Designing a minibinder for a LysM domain protein

The target is a LysM peptidoglycan-binding domain-containing protein from Eubacteriales: MRIIAKEFNNPSNRLEFSWLPTEIKDNGGNVMFASYNLLDRGEFVRPSGNDLRKISWDGRFPGEARKEEPYLVSDWEAPEDCDDLLRQWASKRKKVKLTIENTNINKFTCYINNYSSTYTGGFGDIEYSIEWIAYKSLSVNVTKRSKTVKKQTKRAKKDYKTHIVKSGDTLWGIAAKYLGKGTRWKEIYKLNKSTIEKAAKAQGFKSSHNGHWIWPKTTLKLPKK

The starting design is an 89-residue minibinder: LGDIELPHGRSVLRIRFRGRNRVRVYLNGRRIEEEEEVRISENITIRLREDGRIELTNKRRKPTLAIHREMVETVEEAAEIIRAFLANA

Backbone model:
């Protein structure tokens, strides 16, 4: 059995629970009923939706002294790092995909509803209690018809907005600020490859290492948002 | 993800990737706090940014390296990039 939690929008941000809990509680998902009283008809009941599924357990993150223990089902990770990740997910209300192998819990989209932990004993263990609560998407049918943007002719020259590199700038930082996503940094590199590499060589570097570092006063063309 | 240990001069830089925006940085065993700028050699400073970027700045030659988990596929790739930057210090 493996228990794996992955951040919904960033699956590489993940935790595998190396020390399995002895018990996993699985509650909720039941139909809720609303009661109504009508004059001269008495009480009646109608379905009003479902309560949210909750998965919870108590567990332990093994301290470094236990990292080679045979009961660990995955690679050891420091208890402090595991604890910090769960605290970050809880505090920032991150969506998570939870998988518990050999159960019906597979890629279960949820939030951390409650998390607490205590440092314990002489082995550096962290004892914790966790409760996951189902994510339920809200679908709203909103008609937005406001695009009256007029386009210029397609034969026009490409006019890029530009950015002059400042001290401390990086392609990732520029992409995050002007394009909304740091992951778009390669778009800036590809658009400006010649200029970036020329600046690196002028400074005595062999290359910019594919745009991983850039120099102040370099003028960069920016792709559209 | 894994740990990177990078000797540089008399210092040892350790980097532990924990996820997209989660990284811990240690200089000679001391954890560097978020937004703390720390000098690791005469011309090189390191800073851990809140969004999980590790920034290395060469104060003399002026470039800044930013490493984010999503810029690399492996820990070894991140280590290679940092070593290349430090070798040009």
């Amino acid at each position: 059995m493996r228990i794996i939690a992955k951040e919904f929008n960033n699956p590489s941000n993940r935790l595998e629970f190396s020390w399995l809990p002895t018990e996993i509680k699985d509650n909720g998902g039941n139909v809720m009923f609303a009661s109504y009283n009508l004059l001269d008809r008495g009480e009646f009941v109608r379905p009003s939706g479902n309560d949210l599924r909750k998965i919870s357990w108590d567990g332990r993150f093994p301290g470094e002294a236990r990292k080679e223990e045979p009961y660990l089902v995955s690679d050891w990770e420091a208890p402090e790092d595991c604890d910090d990740l769960l605290r970050q997910w809880a505090s920032k209300r991150k969506k998570v995909k939870l998988t518990i192998e050999n159960t019906n819990i597979n890629k279960f989209t949820c939030y951390i509803n409650n998390y607490s932990s205590t440092y314990t004993g002489g082995f550096g263990d962290i004892e914790y209690s966790i409760e996951w609560i189902a994510y339920k998407s809200l679908s709203v049918n909103v008609t937005k018809r406001s695009k009256t943007v007029k386009k210029q002719t397609k034969r026009a020259k490409k006019d890029y907005k530009t950015h002059i590199v400042k001290s401390g700038d990086t392609l990732w930082g520029i992409a995050a600020k002007y394009l909304g996503k740091g992951t778009r940094w390669k778009e800036i590199y590809k658009l400006n490859k010649s200029t970036i590499e020329k600046a690196a060589k002028a400074q005595g570097f062999k290359s910019s290492h594919n745009g991983h570092w850039i120099w102040p006063k370099t003028t960069l063309k920016l792709p559209k948002k | 993800l894994g740990d990177i240990e990078l000797p540089h001069g008399r210092s040892v830089l350790r980097i532990r990737f924990r996820g997209r925006n989660r990284v811990r940085v240690y200089l000679n065993g001391r954890r560097i706090e978020e937004e703390e700028e720390v000098r690791i050699s005469e011309n090189i400073t390191i800073r851990l940014r809140e969004d999980g970027r590790i920034e290395l700045t060469n104060k003399r030659r002026k470039p800044t390296l930013a490493i984010h988990r999503e810029m690399v596929e492996t820990v070894e790739e991140a280590a290679e990039i940092i070593r290349a930057f430090l070798a040009n210090a």

The binder lies across two patches of the target. Its seventh strand, the flanking loops and its helix cover a largely aromatic surface formed by target Trp172, Trp185, Phe205, His212, Trp213 and Trp215. Binder Arg18, Arg22, Arg24 and Arg31 face an acidic helix bearing target Asp81 and Asp84.

All structures and binding effects here come from evaluating computer-built interfaces, not from measurement. Each variant is compared with the parent sequence, the best design up to that point. Residues belong to the binder unless marked as the target's.

1. Q: What does p.Leu65Ile + p.Arg69Tyr + p.Ala84Ile do to the starting design? A: It is predicted to diminish binding. Leu65, in the seventh strand, rests against target His212 and Trp213. Helix residue Ala84 grazes target His209 and Trp213, while loop residue Arg69 has no stable partner. The variant has no reliable placement on the target. Branched isoleucines may fit poorly near these rings, but the mutations are not tested separately.

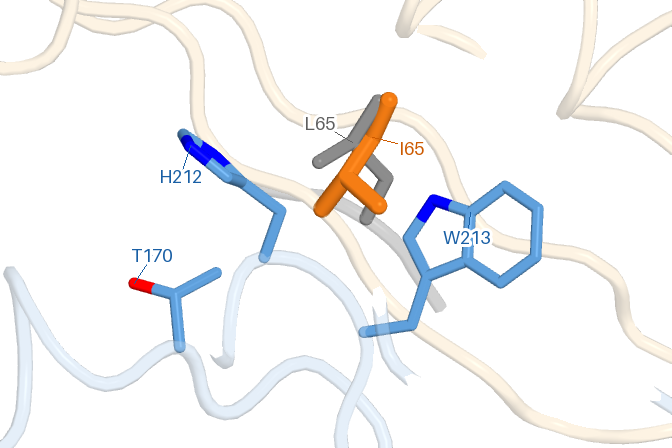
The p.Leu65Ile site near target Thr170, His212 and Trp213, with the old side chain gray, the new one orange and target residues blue. Each close-up shows one of several predicted models, with close polar atoms joined by dashes; some don't hold up in repeat predictions, and the text doesn't count them.

2. Q: How does p.Arg22Gln + p.Arg61Lys + p.Ala66Gly fare? A: This variant is expected to hurt binding, and its position on the target is uncertain. In the parent, Arg22 hydrogen-bonds to the backbone of target Asp81, Arg61 bonds to that of target Gln203 while lying against target Phe205, and Ala66 touches target Thr170. Lysine lacks arginine's flat bonding group and glycine can loosen a strand, so either could contribute.

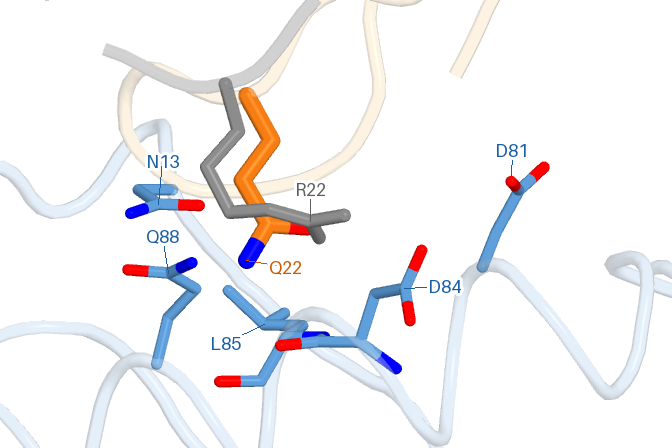
The p.Arg22Gln site with target Asp81, Asp84 and Leu85.

3. Q: What follows from p.Arg24Leu + p.Glu70Ile + p.Glu80Tyr? A: Predicted binding is about unchanged. Leucine gives up Arg24's salt bridges to target Asp81 and Asp84. Ile70 keeps the loop's contact with target Trp172 and Thr183, and Tyr80 reaches from the helix to target His209. The binder shifts, gaining a hydrogen bond from Asp51 to target Trp172 but bringing Arg18 near the like charge of target Lys67. Gains and losses may cancel, and the parent stays.

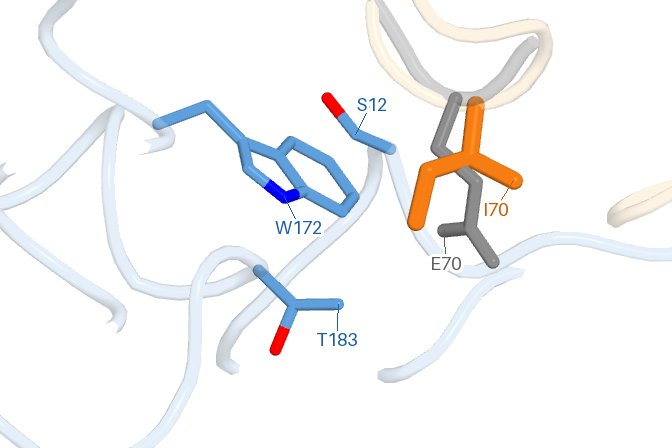
The p.Glu70Ile site with target Trp172 and Thr183.

4. Q: What is the effect of p.Arg22Glu + p.Arg31Gln + p.Ala84Gly? A: Binding is predicted to diminish, and no convincing complex emerges. Glutamate puts negative charge where Arg22 meets target Asp81, and glutamine cannot reproduce Arg31's salt bridge to target Asp84. Repulsion is plausible, though glycine at 84 could also weaken the binder's helix.

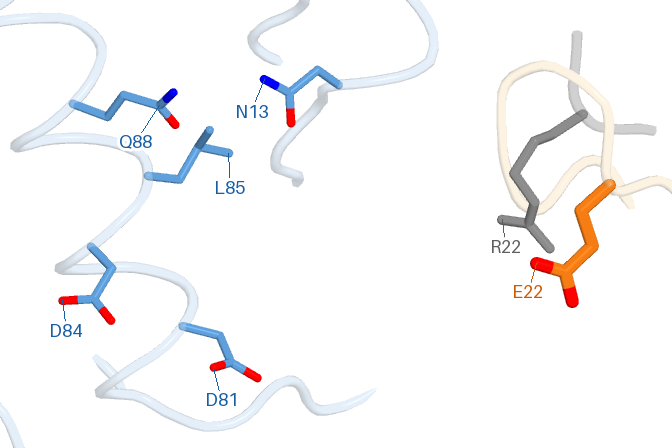
The p.Arg22Glu site with target Asp81, Asp84 and Leu85.

5. Q: What happens with p.Arg22Val alone? A: No real change in binding is predicted. This short third-strand side chain loses both the hydrogen bond to target Asp81 and the contact with target Leu85. Those interactions therefore seem dispensable in this parent, and their loss alone probably does not explain variants 2 and 4. The parent is retained.

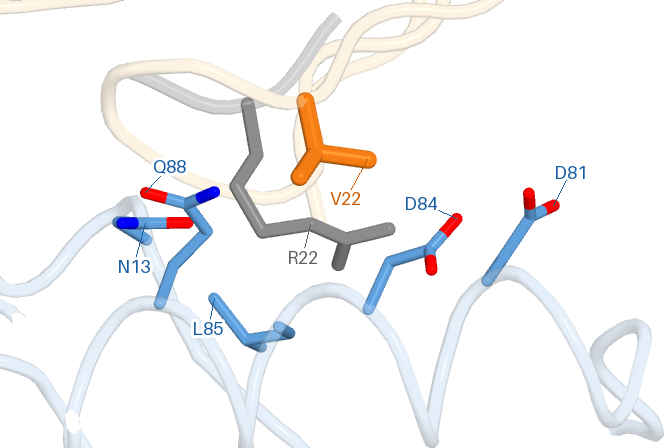
The p.Arg22Val site with target Asp81, Asp84 and Leu85.

6. Q: How does p.Arg20Ala + p.Glu70Asp + p.Glu80Gln compare? A: It is expected neither to help nor to hurt. Ala20 loses a marginal loop contact with target Ser12, and position 80 remains unengaged. The shorter Asp70 still meets target Trp172 but no longer reaches target Thr183. These contacts appear to matter little, and the parent stands.

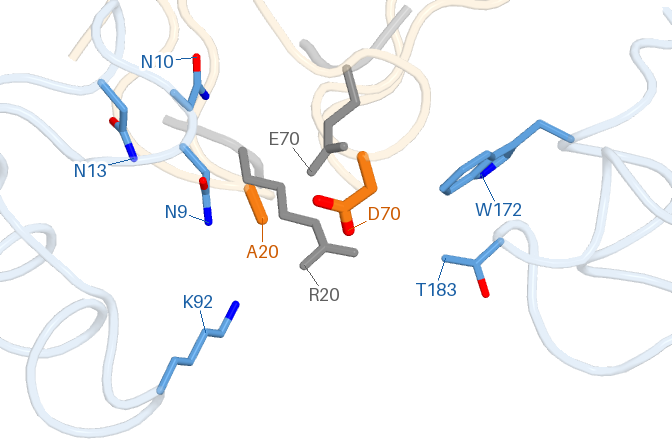
The p.Arg20Ala and p.Glu70Asp sites with target Asn10, Asn13, Trp172 and Thr183.

7. Q: What comes of p.Tyr26Phe + p.Glu70Ser + p.Ile81Leu? A: The combination is predicted to diminish binding. Tyr26 has no lasting target contact, Glu70 lies against target Trp172 and Thr183, and Ile81 fits against target His209 and His212. Leucine's different branching might disturb that fit, but the variant cannot be placed reliably enough to tell.

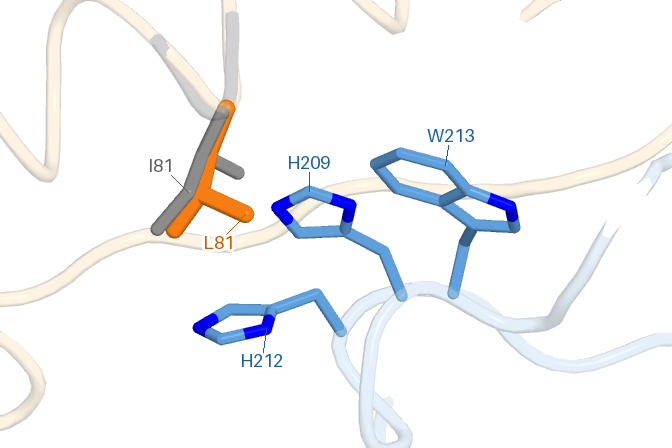
The p.Ile81Leu site with target His209, His212 and Trp213.

8. Q: What about p.Thr45Ser + p.Met71Phe + p.Asn88Gln? A: These mutations are expected to hurt, leaving the binding arrangement unresolved. Thr45 has no regular partner, and Asn88 touches target Phe205. Loop residue Met71 nestles among target Trp172, Trp185 and His212, where a rigid phenyl ring may be harder to accommodate than flexible methionine.

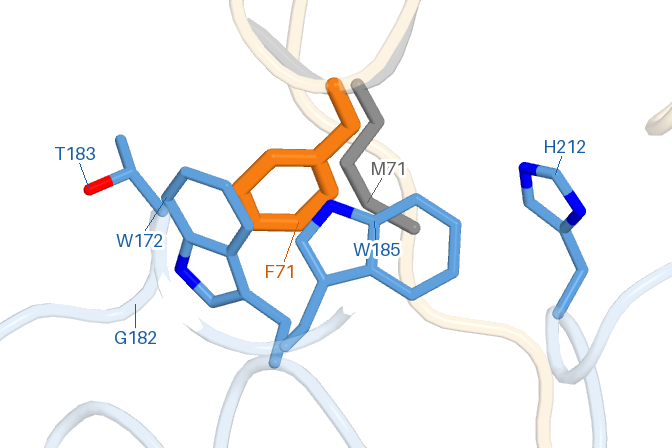
The p.Met71Phe site with target Trp172, Trp185 and His212.

9. Q: How does binding respond to p.Tyr26Arg + p.Pro63Ile + p.His68Asp? A: It is predicted to diminish, with no trustworthy docking. Tyr26 makes no consistent contact, but Pro63 sits against target Phe205, Trp213 and Trp215, and His68 against target Trp172. Proline and histidine rings both suit aromatic faces, so replacing them may cost packing.

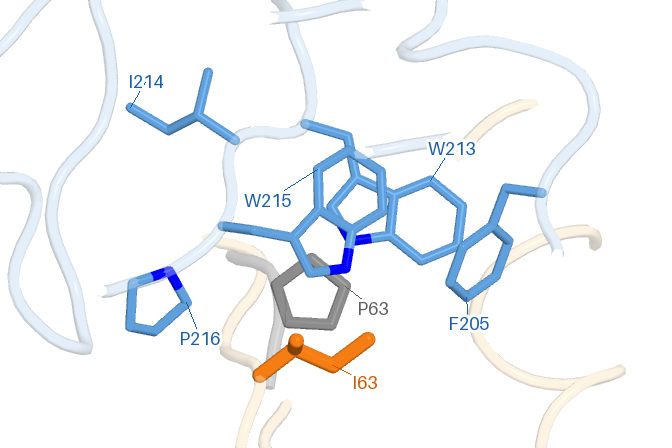
The p.Pro63Ile site with target Phe205, Trp213 and Trp215.

10. Q: What does p.Ile67Ala + p.Phe85Glu + p.Asn88Asp do? A: It is expected to hurt binding. Ile67 only brushes target His212, whereas Phe85 and Asn88 present the helix to target Trp213 and Phe205. The variant finds no dependable fit, perhaps because carboxylates are costly to bury against aromatic rings.

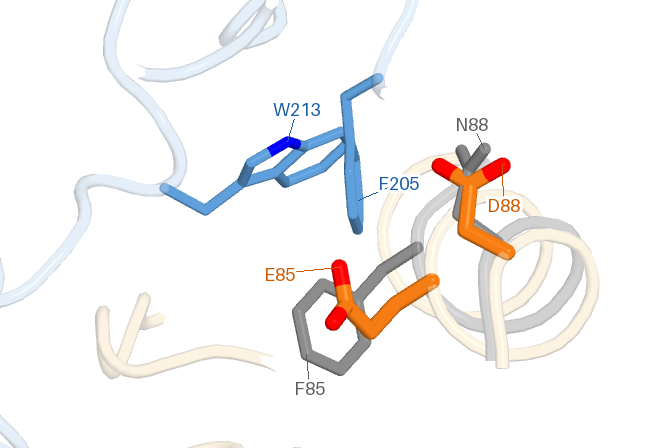
The p.Phe85Glu and p.Asn88Asp sites with target Phe205 and Trp213.

11. Q: What results from p.Arg18Ile + p.Thr64Trp + p.Met71Ala? A: Diminished binding is predicted, and the complex is poorly defined. Isoleucine cannot form Arg18's salt bridge to target Asp81. Tryptophan may crowd the place where Thr64 meets target Gly168 and Thr170, while alanine would leave much of Met71's aromatic niche empty. Any of these could be responsible.

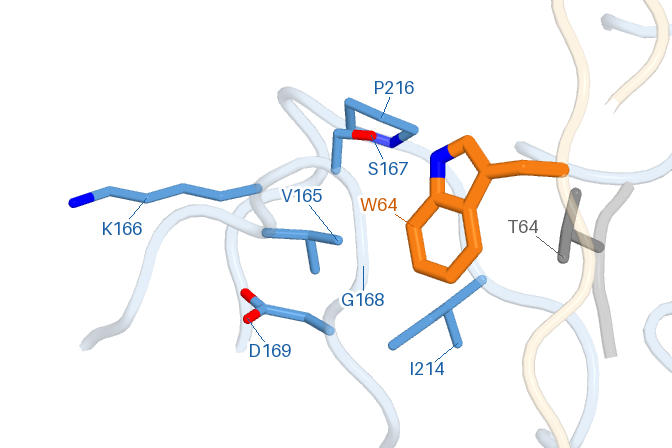
The p.Thr64Trp site with target Gly168, Asp169 and Ile214.

12. Q: What is the effect of p.Glu70Ala alone? A: It is predicted to boost binding, and this variant becomes the parent sequence. Alanine keeps the contact with target Trp172 and drops the one with target Thr183. The binder shifts, bringing Ile81 against target Trp213. A small nonpolar group may let the loop settle better beside the tryptophan. Charge removal may not be the whole story, since serine and isoleucine here, alongside other mutations, bring no predicted gain.

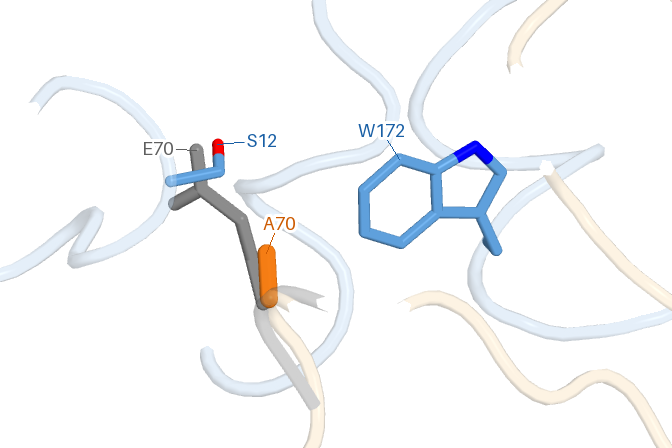
The p.Glu70Ala site with target Ser12 and Trp172.

13. Q: How does p.Arg49His + p.Arg53Met + p.Lys62Gly fare? A: A large boost in binding is predicted, and all three mutations are carried forward. Position 49 stays unengaged. Met53, in the sixth strand, keeps arginine's contact with target Trp172 and adds target Thr170. Where Lys62 leaned on target Pro216, glycine only skims target residues 214 to 216.

The binder moves and Leu65 leaves target His212, but Thr64 now hydrogen-bonds to the backbone of target Gly168 and pairs backbone to backbone with target Ile214. Ala66's backbone also gains a bond to target His212. Less bulk and charge may let the seventh strand lie closer, though no single mutation can be credited.

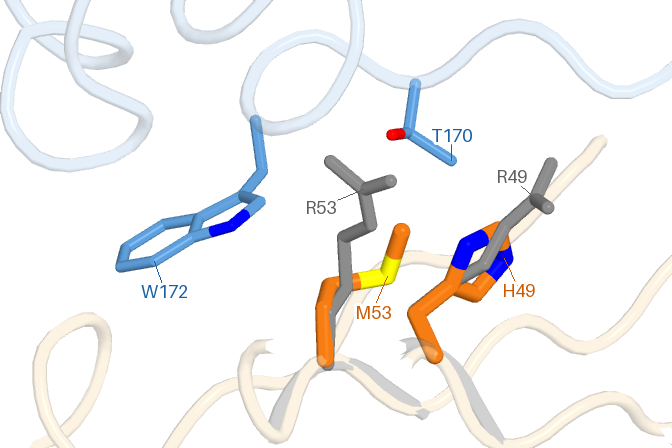
The p.Arg53Met and p.Arg49His sites with target Thr170 and Trp172.

14. Q: What follows from p.Phe17Trp + p.Arg24Leu + p.Glu55Ser? A: This set is expected to help greatly and becomes the new parent sequence. Position 17 has no stable target contact before or after. Arg24 has already lost its salt bridges in the current parent, and leucine just grazes target Asp81. Position 55 trades a faint contact with target Gly168 for one with target Thr170. The binder shifts again, but these small contact changes do not explain the gain.

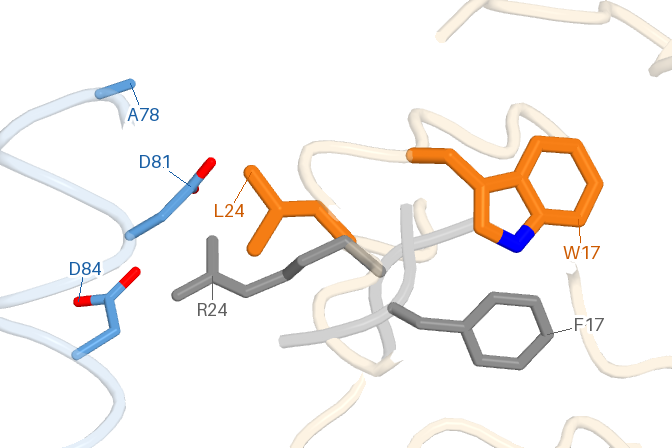
The p.Arg24Leu and p.Phe17Trp sites with target Ala78, Asp81 and Asp84.

15. Q: What does p.Glu34Asp + p.Ala70Pro + p.Val72Gln do? A: It is predicted to diminish binding sharply. Among these loop residues, Asp34 loses a light touch on target Gln88, Pro70 still meets target Trp172, and Gln72 turns valine's slight contact with target His212 into packing and a hydrogen bond. However, Ala66 loses a backbone hydrogen bond to that same histidine. Glutamine may compete for it, or proline may distort the loop.

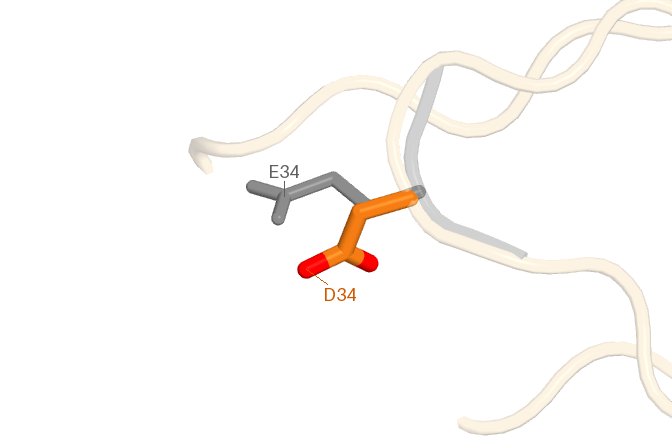
The p.Glu34Asp site, with no target residue close enough to be drawn.

16. Q: How does p.Arg22His + p.Leu24Asn + p.Pro63Ile compare? A: It is expected to hurt binding. His22 and Asn24 both lose touch with the target's acidic helix. Ile63 keeps target Trp215 and adds target Phe205, and Leu65 regains target His212. Yet in the shifted complex Met53 leaves target Thr170, while Arg61 and Thr64 lose their bonds to the backbones of target Gln203 and Gly168. The added packing apparently cannot make up for these losses.

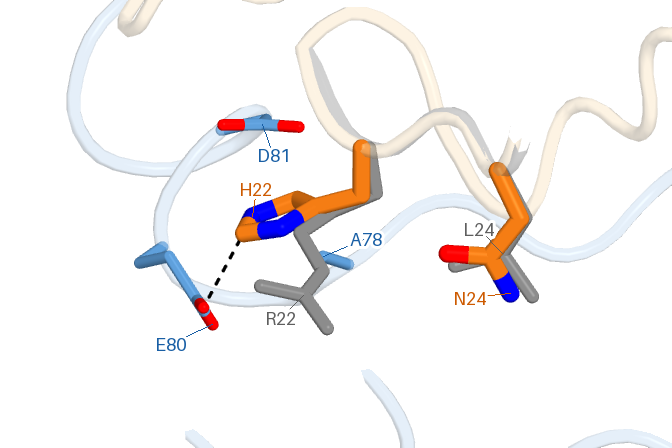
The p.Arg22His and p.Leu24Asn sites with target Ala78, Glu80 and Asp81.

17. Q: What comes of p.Arg18Ile + p.Asn21Val + p.Phe85Leu? A: Binding is predicted to diminish. Ile18 replaces a salt bridge to target Asp81 with a glancing contact, and Val21 loses asparagine's contact with target Ser12. Leu85 still meets target Trp213, though without an aromatic ring. Ala66 also loses a backbone bond to target His212, so the cost may be spread over both patches.

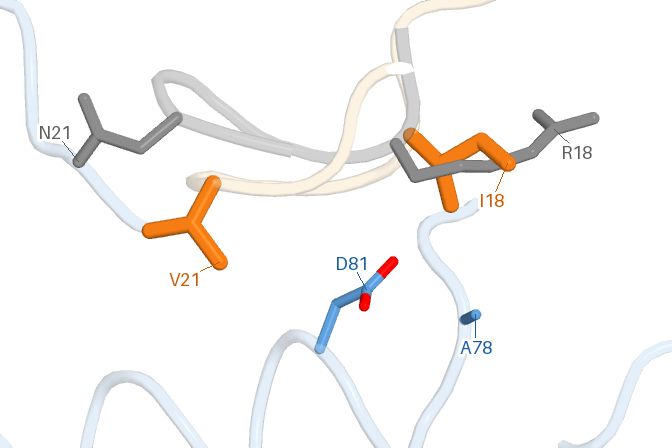
The p.Asn21Val and p.Arg18Ile sites with target Ala78 and Asp81.

18. Q: What happens with p.Glu50Lys alone? A: Predicted binding stays about level, so the parent is kept. Loop residue Glu50 forms a salt bridge with target Lys94 but also sits near target Glu7. Lysine engages neither as the binder shifts, so an attraction and a repulsion may disappear together.

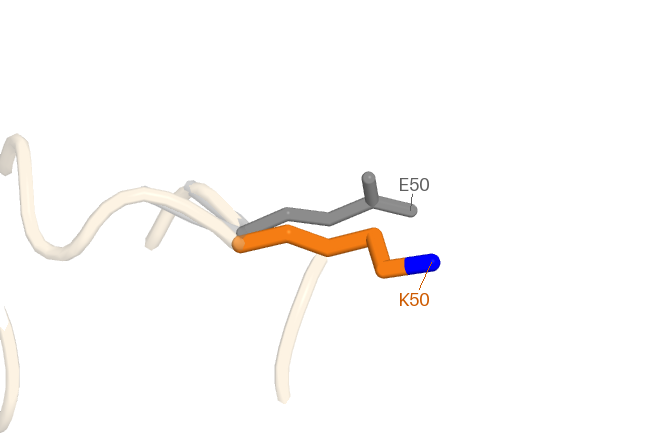
The p.Glu50Lys site, with no target residue close enough to be drawn.

The best design overall is variant 14, which carries p.Phe17Trp + p.Arg24Leu + p.Arg49His + p.Arg53Met + p.Glu55Ser + p.Lys62Gly + p.Glu70Ala. Its interface is modelled with confidence, and it is predicted to bind far better than the start.

Its sequence is: LGDIELPHGRSVLRIRWRGRNRVLVYLNGRRIEEEEEVRISENITIRLHEDGMISLTNKRRGPTLAIHRAMVETVEEAAEIIRAFLANA

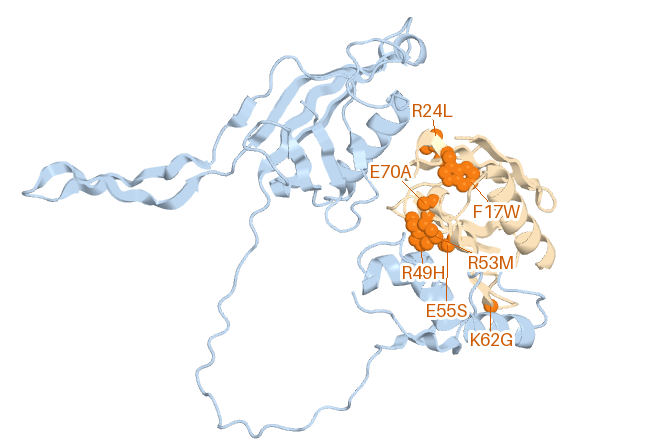
The final complex, with the target pale blue, the binder pale orange and side chains that differ from the start as orange spheres.

The predictions favor a binder whose seventh strand lies close along the target, with Thr64 and Ala66 pairing with the backbones of target Ile214 and His212. Mostly nonpolar side chains cover the surrounding rings: Met53, Ala70 and flexible Met71 at target Trp172, Pro63 at target Trp215, and Leu65, Ala84 and Phe85 at target Trp213. Ile81 meets target His212, and Arg61 adds packing on target Phe205 and a bond to the target backbone. Only the benefit of small, uncharged Ala70 is isolated. Met53 and Gly62 are favored as part of one group, and Trp17, Leu24 and Ser55 as part of another.

At the target's acidic helix, the favored design keeps positive side chains at 18 and 31, while arginine at 22 and 24 appears optional. Judging from combined mutations, the predictions argue against acidic residues facing the target's aromatic patch at 68, 85 and 88 or its acidic helix at 22, against a bulky residue at 64 or a rigid or tiny one at 71, and against new side-chain contacts that come at the expense of the seventh strand's hydrogen bonds.